# Mutating a nanobody against a Pseudomonas peptidoglycan binding-like domain-containing protein

Target sequence (possibly one domain of the protein): MQQPYYTTPYLLSDALASRQGVALVVCVQKALAEREYYTGEIDGIVGQETETALFLFQMDLELNITGSINSATLEKLNIDTPEWFSQ

Starting nanobody: EVQLVESGGGVVQPGGSLRLSCAASGFTVGSHSMYWYRQAAGIERELIASILTDGVTLYVKSVKGRFTISRDNSENTMYLQMNSLRAEDTGLYYCATKPNDYSVFQPDYHWGQGTLVTVSS

The two are predicted to dock like this:
């Protein structure tokens, strides 16, 4: 059990990278929703519904199935891969 | 420290069955998504089955209907029941988990050392 004297906010990455990551995930979620793979909340968080949608999309598109965002998946979703993103 | 230890691999004839176990320590198996991967000689590891925190299971087409992923929280162990085994199922089987990290695009997976499954007549 951690003590909260020094509660360092644990973010997924530093604050700038977290914003860029959230924005990318929102784009991915919207693109998956347009293709009827995703019905969850557009929240910029890779939760189980997003992972499931990615898995099914990747399987249908005969991509490497990871359940995760990668460059090949972004290309098939017609999302420009950001310069900061390396699969 | 997270550790994953696979067991249950062996040699089996086509059409046979095998159950793999993945004993976990350092976390509770129900609190993280967990995965089975396999690696045939000369190729990269491939995801074959997932069990998500809410119990949703996902399978790649080549194993769906033949393999069943499950977990037992009291034993802190994940399983893969493999039925109707085929020669192409031969490979090294790894269990894996990753942090619950929703915005990171390169999650740090934790891997077991693998257990070998050989399907041969």
């Amino acid at each position: 059990m951690q003590q909260p004297y020094y509660t360092t906010p644990y973010l997924l990455s530093d604050a700038l990278a977290s914003r860029q990551g959230v924005a990318l995930v929102v784009c991915v979620q919207k693109a998956l929703a347009e293709r009827e793979y995703y019905t969850g909340e557009i929240d910029g968080i890779v939760g189980q519904e997003t992972e499931t949608a990615l898995f099914l999309f990747q399987m249908d598109l005969e991509l490497n199935i990871t359940g995760s965002i990668n460059s090949a998946t972004l290309e098939k979703l017609n999302i420009d891969t950001p310069e900061w993103f390396s699969q | 420290e997270v550790q994953l230890v696979e067991s249950g691999g062996g040699v089996v004839q086509p059409g046979g069955s095998l159950r793999l176990s993945c004993a976990a320590s350092g976390f509770t198996v129900g609190s993280h998504s967990m995965y089975w991967y396999r690696q045939a000689a000369g190729i990269e590891r491939e995801l074959i089955a997932s069990i998500l925190t809410d119990g949703v299971t996902l399978y790649v087409k080549s194993v769906k209907g033949r393999f069943t992923i499950s977990r037992d929280n009291s034993e802190n162990t994940m399983y893969l029941q493999m039925n109707s085994l085929r020669a192409e199922d031969t490979g090294l089987y790894y269990c894996a988990t990753k942090p619950n990290d929703y915005s990171v695009f390169q999650p740090d997976y934790h891997w077991g050392q693998g257990t070998l499954v050989t399907v041969s007549s």

The site combined target helix residues, including L24, V25, Q48, E51 and F55, with loops around V46, I65 and W84. The nanobody's framework and CDR2 covered target F55, while CDR3 reached target E51, V46 and W84.

All structures and binding outcomes here were computed, and none was measured. Numbering is sequential along each chain, with no antibody scheme, and residues are the nanobody's unless labelled as the target's.

## 1. S50G+D101E

S50 in CDR2 grazed target F55, and D101 in CDR3 had no steady partner. The computed result was much weaker binding. No reliable pose emerged, so contacts could not explain the loss.

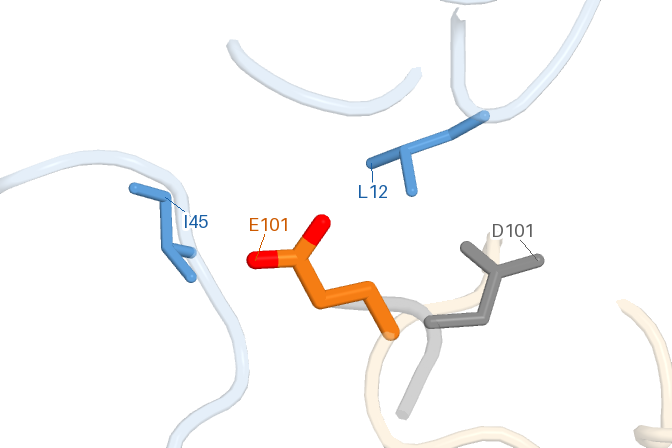
D101E overlaid on the earlier pose near target L12 and I45, with the old side chain gray, the new one orange and target residues blue. In every panel, a dashed line is a polar contact in that particular model; the discussion ignores those that don't recur across predictions.

## 2. T53S+D101G+F105V

T53 in CDR2 brushed target Q48, D101 was free, and F105 in CDR3 lay against target G21, L24, V25, I69, W84 and F85. Predicted affinity seemed about the same, so the start remained the incumbent.

V105 kept only target L24, I69 and F85, but S53 hydrogen-bonded to target Q48 and G101 made a backbone hydrogen bond with target V46. New polar contacts may have offset the lost packing.

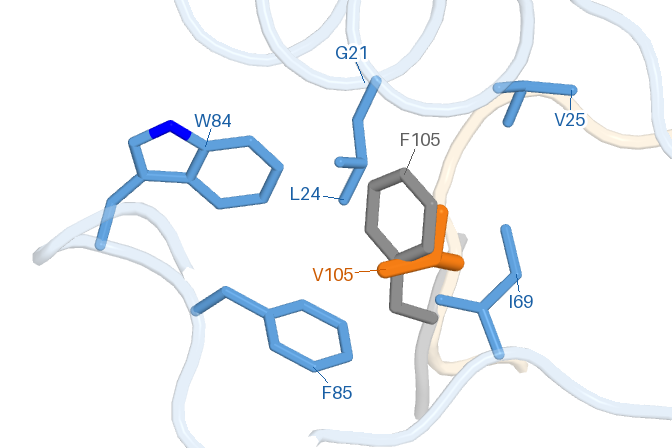
F105V among target G21, L24, V25, I69, W84 and F85.

## 3. V56T+D101R

Neither V56 in CDR2 nor D101 had a steady target contact. The pair appeared beneficial to predicted binding and was carried forward.

In a shifted pose, R101 formed a salt bridge with target D43 and leaned on target I45. V104 settled onto target G21, L24 and V25, partly displacing F105. Since T56 remained unengaged, reversing the charge near an acidic loop was the likelier cause, though it was not isolated.

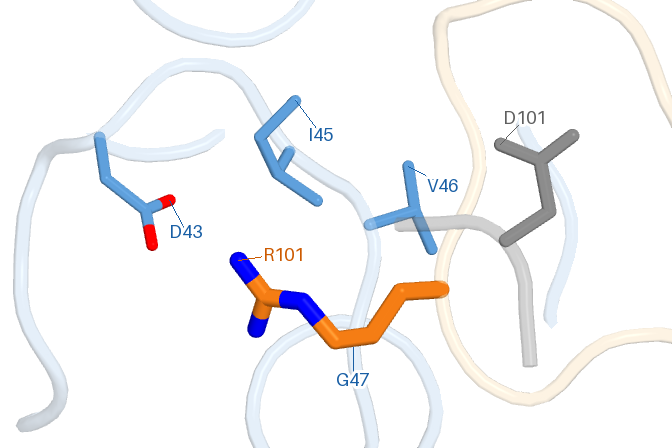
D101R near target D43 and I45, with the old binder overlaid on the new pose.

## 4. H32N+S33T+R101G

H32 and S33 in CDR1 had no steady partners, while R101 held target D43 and I45. The model said this mutant greatly weakened the interface. It gave no dependable pose; losing the arginine was plausibly costly, but the CDR1 mutations could not be cleared.

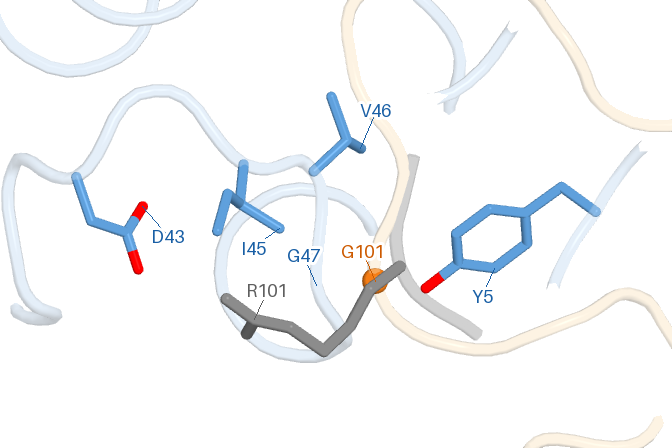
R101G with target Y5, D43 and I45.

## 5. Y102L+Q106H

In CDR3, Y102 packed against target V46 and paired with its backbone, while Q106 rested on target S68. My read of the prediction: probably a large loss in affinity.

The pose moved, leaving L102 without a steady contact and H106 skimming target S86 and Q87. The aromatic ring may have helped seat the loop for backbone pairing.

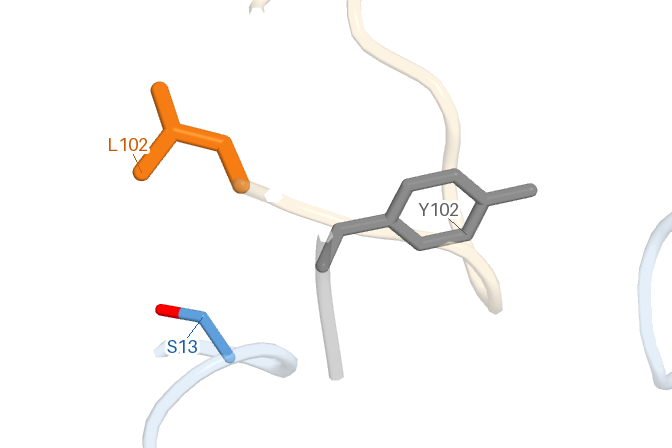
Y102L with target S13, the old binder overlaid on the new pose.

## 6. F27I+H32W+F105Y

F27 and H32 in CDR1 made no lasting contact, and F105 lay against target W84 and F85. Of incumbent and mutant, the better predicted binder was the mutant, which took over.

Y105 kept that packing, added target Q87 and hydrogen-bonded to the backbone of target W84 and S86. T53 and D54 also gained backbone hydrogen bonds to target Q48. Tyrosine likely suited an aromatic patch edged by exposed backbone, although I27 and W32, still unengaged, could have contributed indirectly.

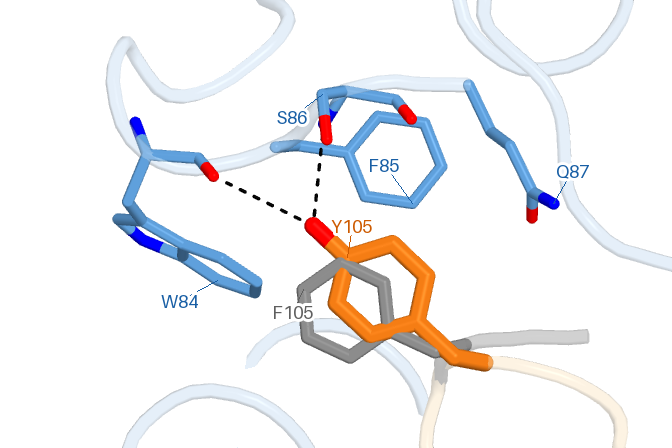
F105Y beside target W84, F85, S86 and Q87.

## 7. S50G+R101S

S50 lightly touched target F55, and R101 now lay against target Y5 and I45. Binding was computed to be far weaker, with no trustworthy pose. Both S50G mutants had fared badly, perhaps because glycine loosened CDR2, but both also changed position 101.

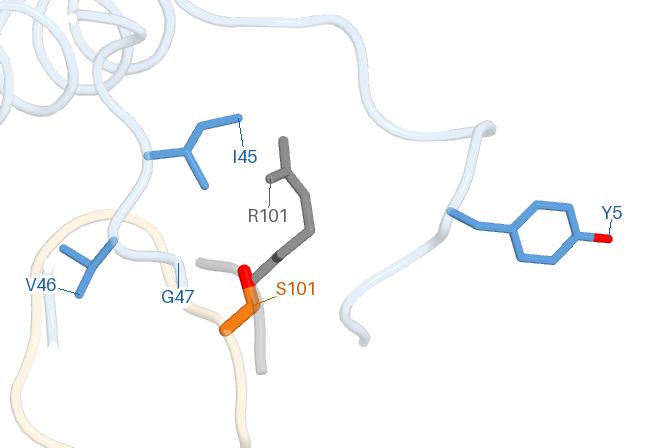
R101S near target Y5 and I45.

## 8. S33T

S33 had no steady contact with the target. Predicted affinity came out higher than the incumbent's, and the mutation was kept.

T33 hydrogen-bonded to target Q48, T53 packed against that glutamine, and Y102 gained packing and a hydrogen bond with target E51, though Y35, L47 and D54 gave up some contact. Threonine's methyl group may have oriented the hydroxyl better. This also suggested that S33T was not the problem in mutant 4.

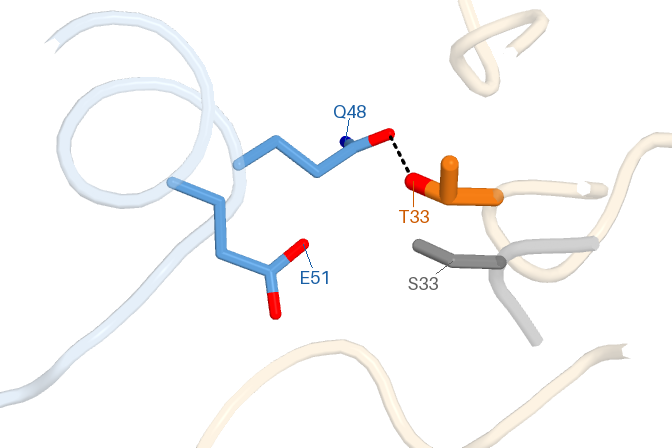
S33T with target Q48 and E51.

## 9. T33F+N100I+R101S

T33 hydrogen-bonded to target Q48, N100 in CDR3 packed against it, and R101 touched target I45. In the model, the combination appeared highly detrimental to binding.

The pose shifted. F33 pressed on target Q48 and E51 without a hydrogen bond, I100 disengaged, and S101 merely brushed target V46. Greasy side chains probably suited this polar patch poorly, though R101S confounded the comparison.

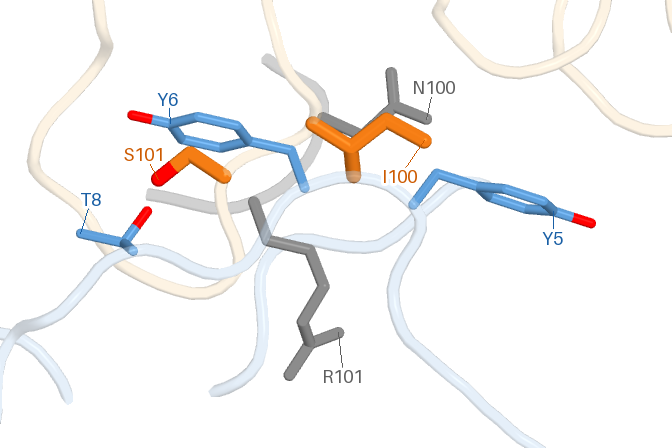
R101S+N100I near target Y5, Y6 and T8, with the old binder overlaid on the new pose.

## 10. K98R+S103H+Y105F

In CDR3, K98 formed a salt bridge with target E51, and S103 skimmed target G21, V22, V25 and V46. Y105 packed against target W84, F85 and Q87 and bonded to the backbone of target S86. The model reported a much weaker interface.

R98 kept the bridge and bonded to target S68, H103 made only glancing contacts, and F105 retained just target W84. T33 and Y102 lost their hydrogen bonds to target Q48 and E51, respectively, suggesting a disturbed polar network.

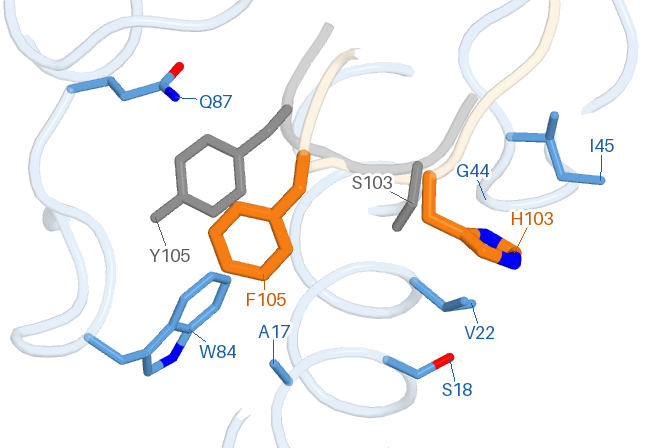
Y105F+S103H with target S18, V22, I45, W84 and Q87.

## 11. L58F+K98R+D108N

L58 in CDR2 covered target T52 and F55, K98 paired with target E51, and D108 in CDR3 was free. I read this prediction as a probable steep drop in affinity.

F58 additionally reached target L56, and R98 again kept the bridge and bonded to target S68. However, T33 lost its bond to target Q48 and V60 left target F55. The bulkier residues may have unseated their neighbours.

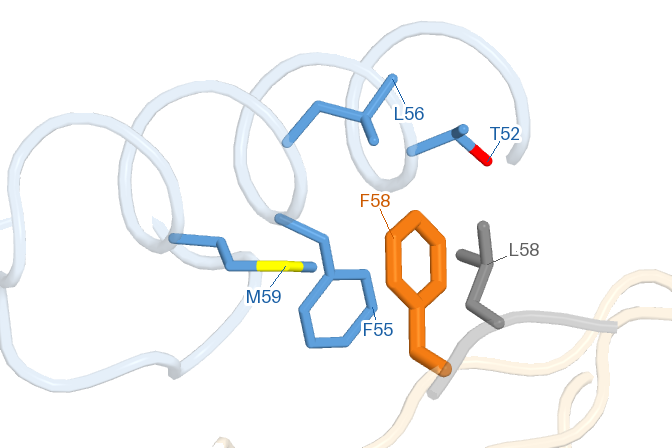
L58F against target T52, F55, L56 and M59.

## 12. K98L

K98 supplied the salt bridge to target E51. Between the two designs, the incumbent was by far the better predicted binder. The mutant had no convincing pose. Leucine cannot balance a carboxylate, so this single mutation pointed to the charge pair as an anchor.

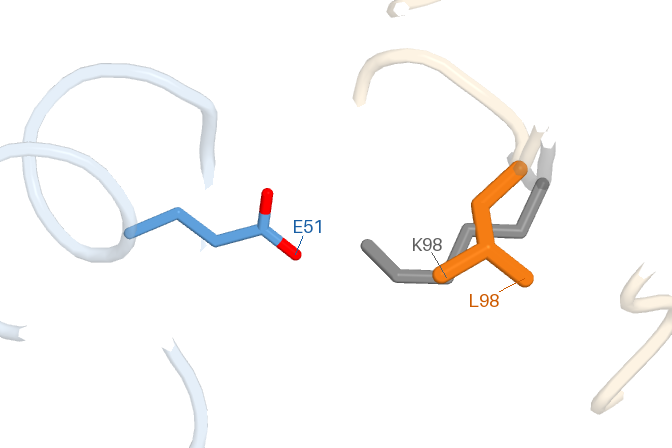
K98L overlaid on the earlier pose beside target E51.

## 13. K98H+N100Y+Y102W

K98 and Y102 both engaged target E51, Y102 also held target V46, and N100 touched target Q48. The computation gave much weaker binding and no reliable pose. Histidine, shorter and mostly neutral, probably replaced lysine poorly, and the larger rings may have added crowding.

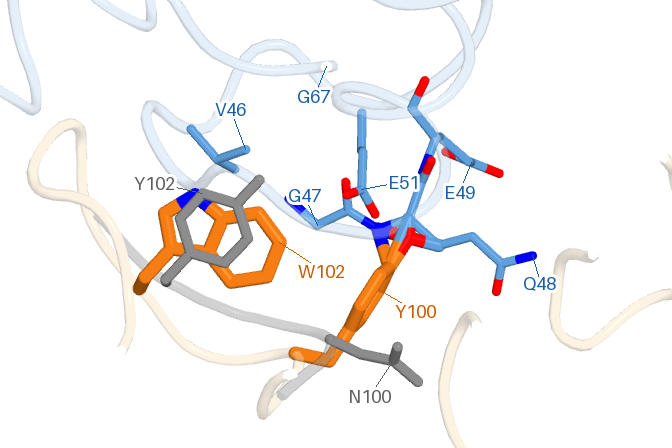
Y102W+N100Y around target V46, Q48 and E51.

## 14. K98R+R101Y

K98 bridged to target E51, and R101 rested on target I45. Modelled affinity seemed far lower than the incumbent's.

R98 bonded to target S68 but lost the bridge, while Y101 only grazed target V46. Every K98R mutant lost the bond between T33 and target Q48, hinting that geometry mattered alongside charge, although K98R was never tried alone.

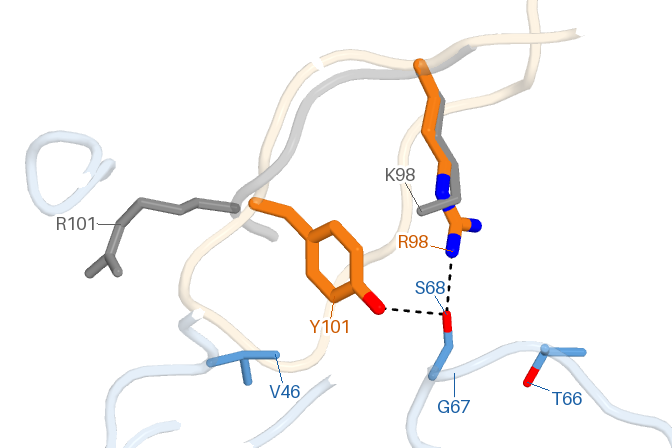
R101Y+K98R near target V46 and S68, with the old binder overlaid on the new pose.

## 15. Y102W+S103H+Y105F

Y102 held target V46 and E51, S103 skimmed the surface around target V22, and Y105 engaged target W84 through Q87. The set appeared very damaging to predicted binding.

Both new rings kept their packing, backbone pairing with target V46 survived, and H103 touched only lightly. The hydrogen bonds to target E51 and S86 vanished, suggesting that the tyrosine hydroxyls mattered, though H103 may have shared the blame.

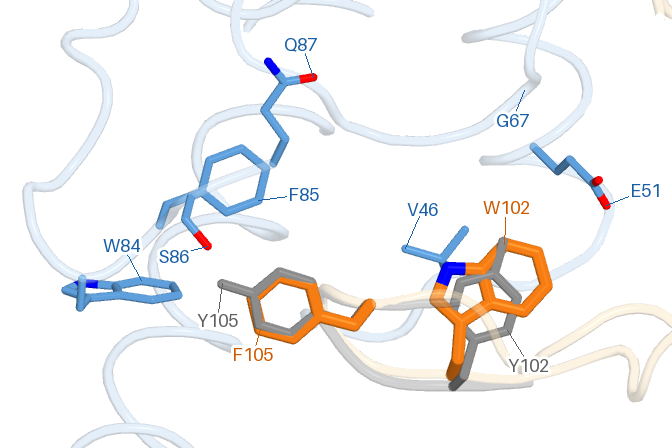
Y102W+Y105F with target V46, E51 and W84 through Q87.

## 16. R101E+Y105N+Y109Q

R101 lay on target I45, Y105 held target W84 through Q87, and Y109 in CDR3 brushed target T66. According to the model, the interface weakened.

E101 still packed against target I45, but N105 only grazed target F85 and Q87, and Q109 had no steady partner. Losing the ring at 105 was a likely cost, and the charge reversal may have been another.

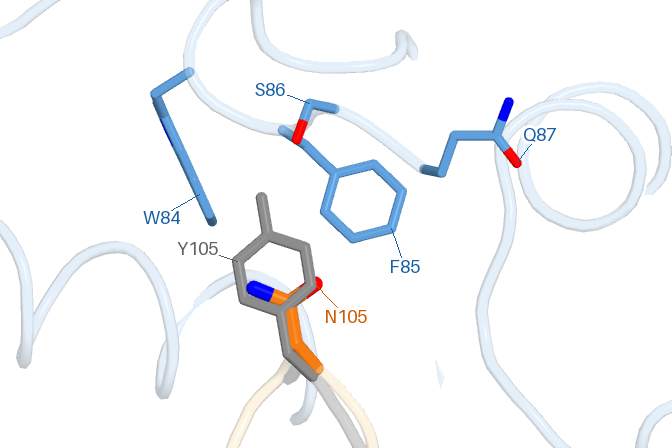
Y105N beside target W84, F85, S86 and Q87.

## What the predictions favor

The best design was mutant 8, carrying F27I+H32W+S33T+V56T+D101R+F105Y. It was predicted to bind far better than the start, with a confidently modelled interface.

Final sequence: EVQLVESGGGVVQPGGSLRLSCAASGITVGSWTMYWYRQAAGIERELIASILTDGTTLYVKSVKGRFTISRDNSENTMYLQMNSLRAEDTGLYYCATKPNRYSVYQPDYHWGQGTLVTVSS

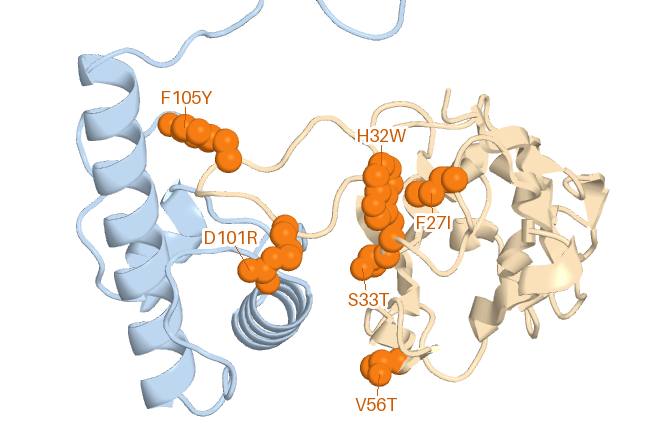
The final complex, with the target pale blue, the nanobody pale orange and side chains that differ from the start as orange spheres.

The predictions favor a closely fitted polar centre: lysine at 98 and tyrosines at 35 and 102 around target E51, with small hydroxyl residues at 33 and 53 bonding to target Q48. Around it, they favor hydrophobic L47, L58 and V60 over target F55, and V104 against target L24 and V25. CDR3 did best with Y102 paired to the backbone of target V46, a long side chain such as arginine at 101 on target I45, and tyrosine at 105 offering both ring and hydroxyl to the target's C-terminal loop. R101's salt bridge to target D43 did not persist, so its reach may matter as much as its charge.

The clearest thing to avoid is a hydrophobic replacement for K98. On the less direct evidence of combined mutations, the predictions also disfavor arginine or histidine at 98, glycine at 50, histidine at 103, greasy replacements at 33 and 100, and giving up tyrosine at 102 or 105.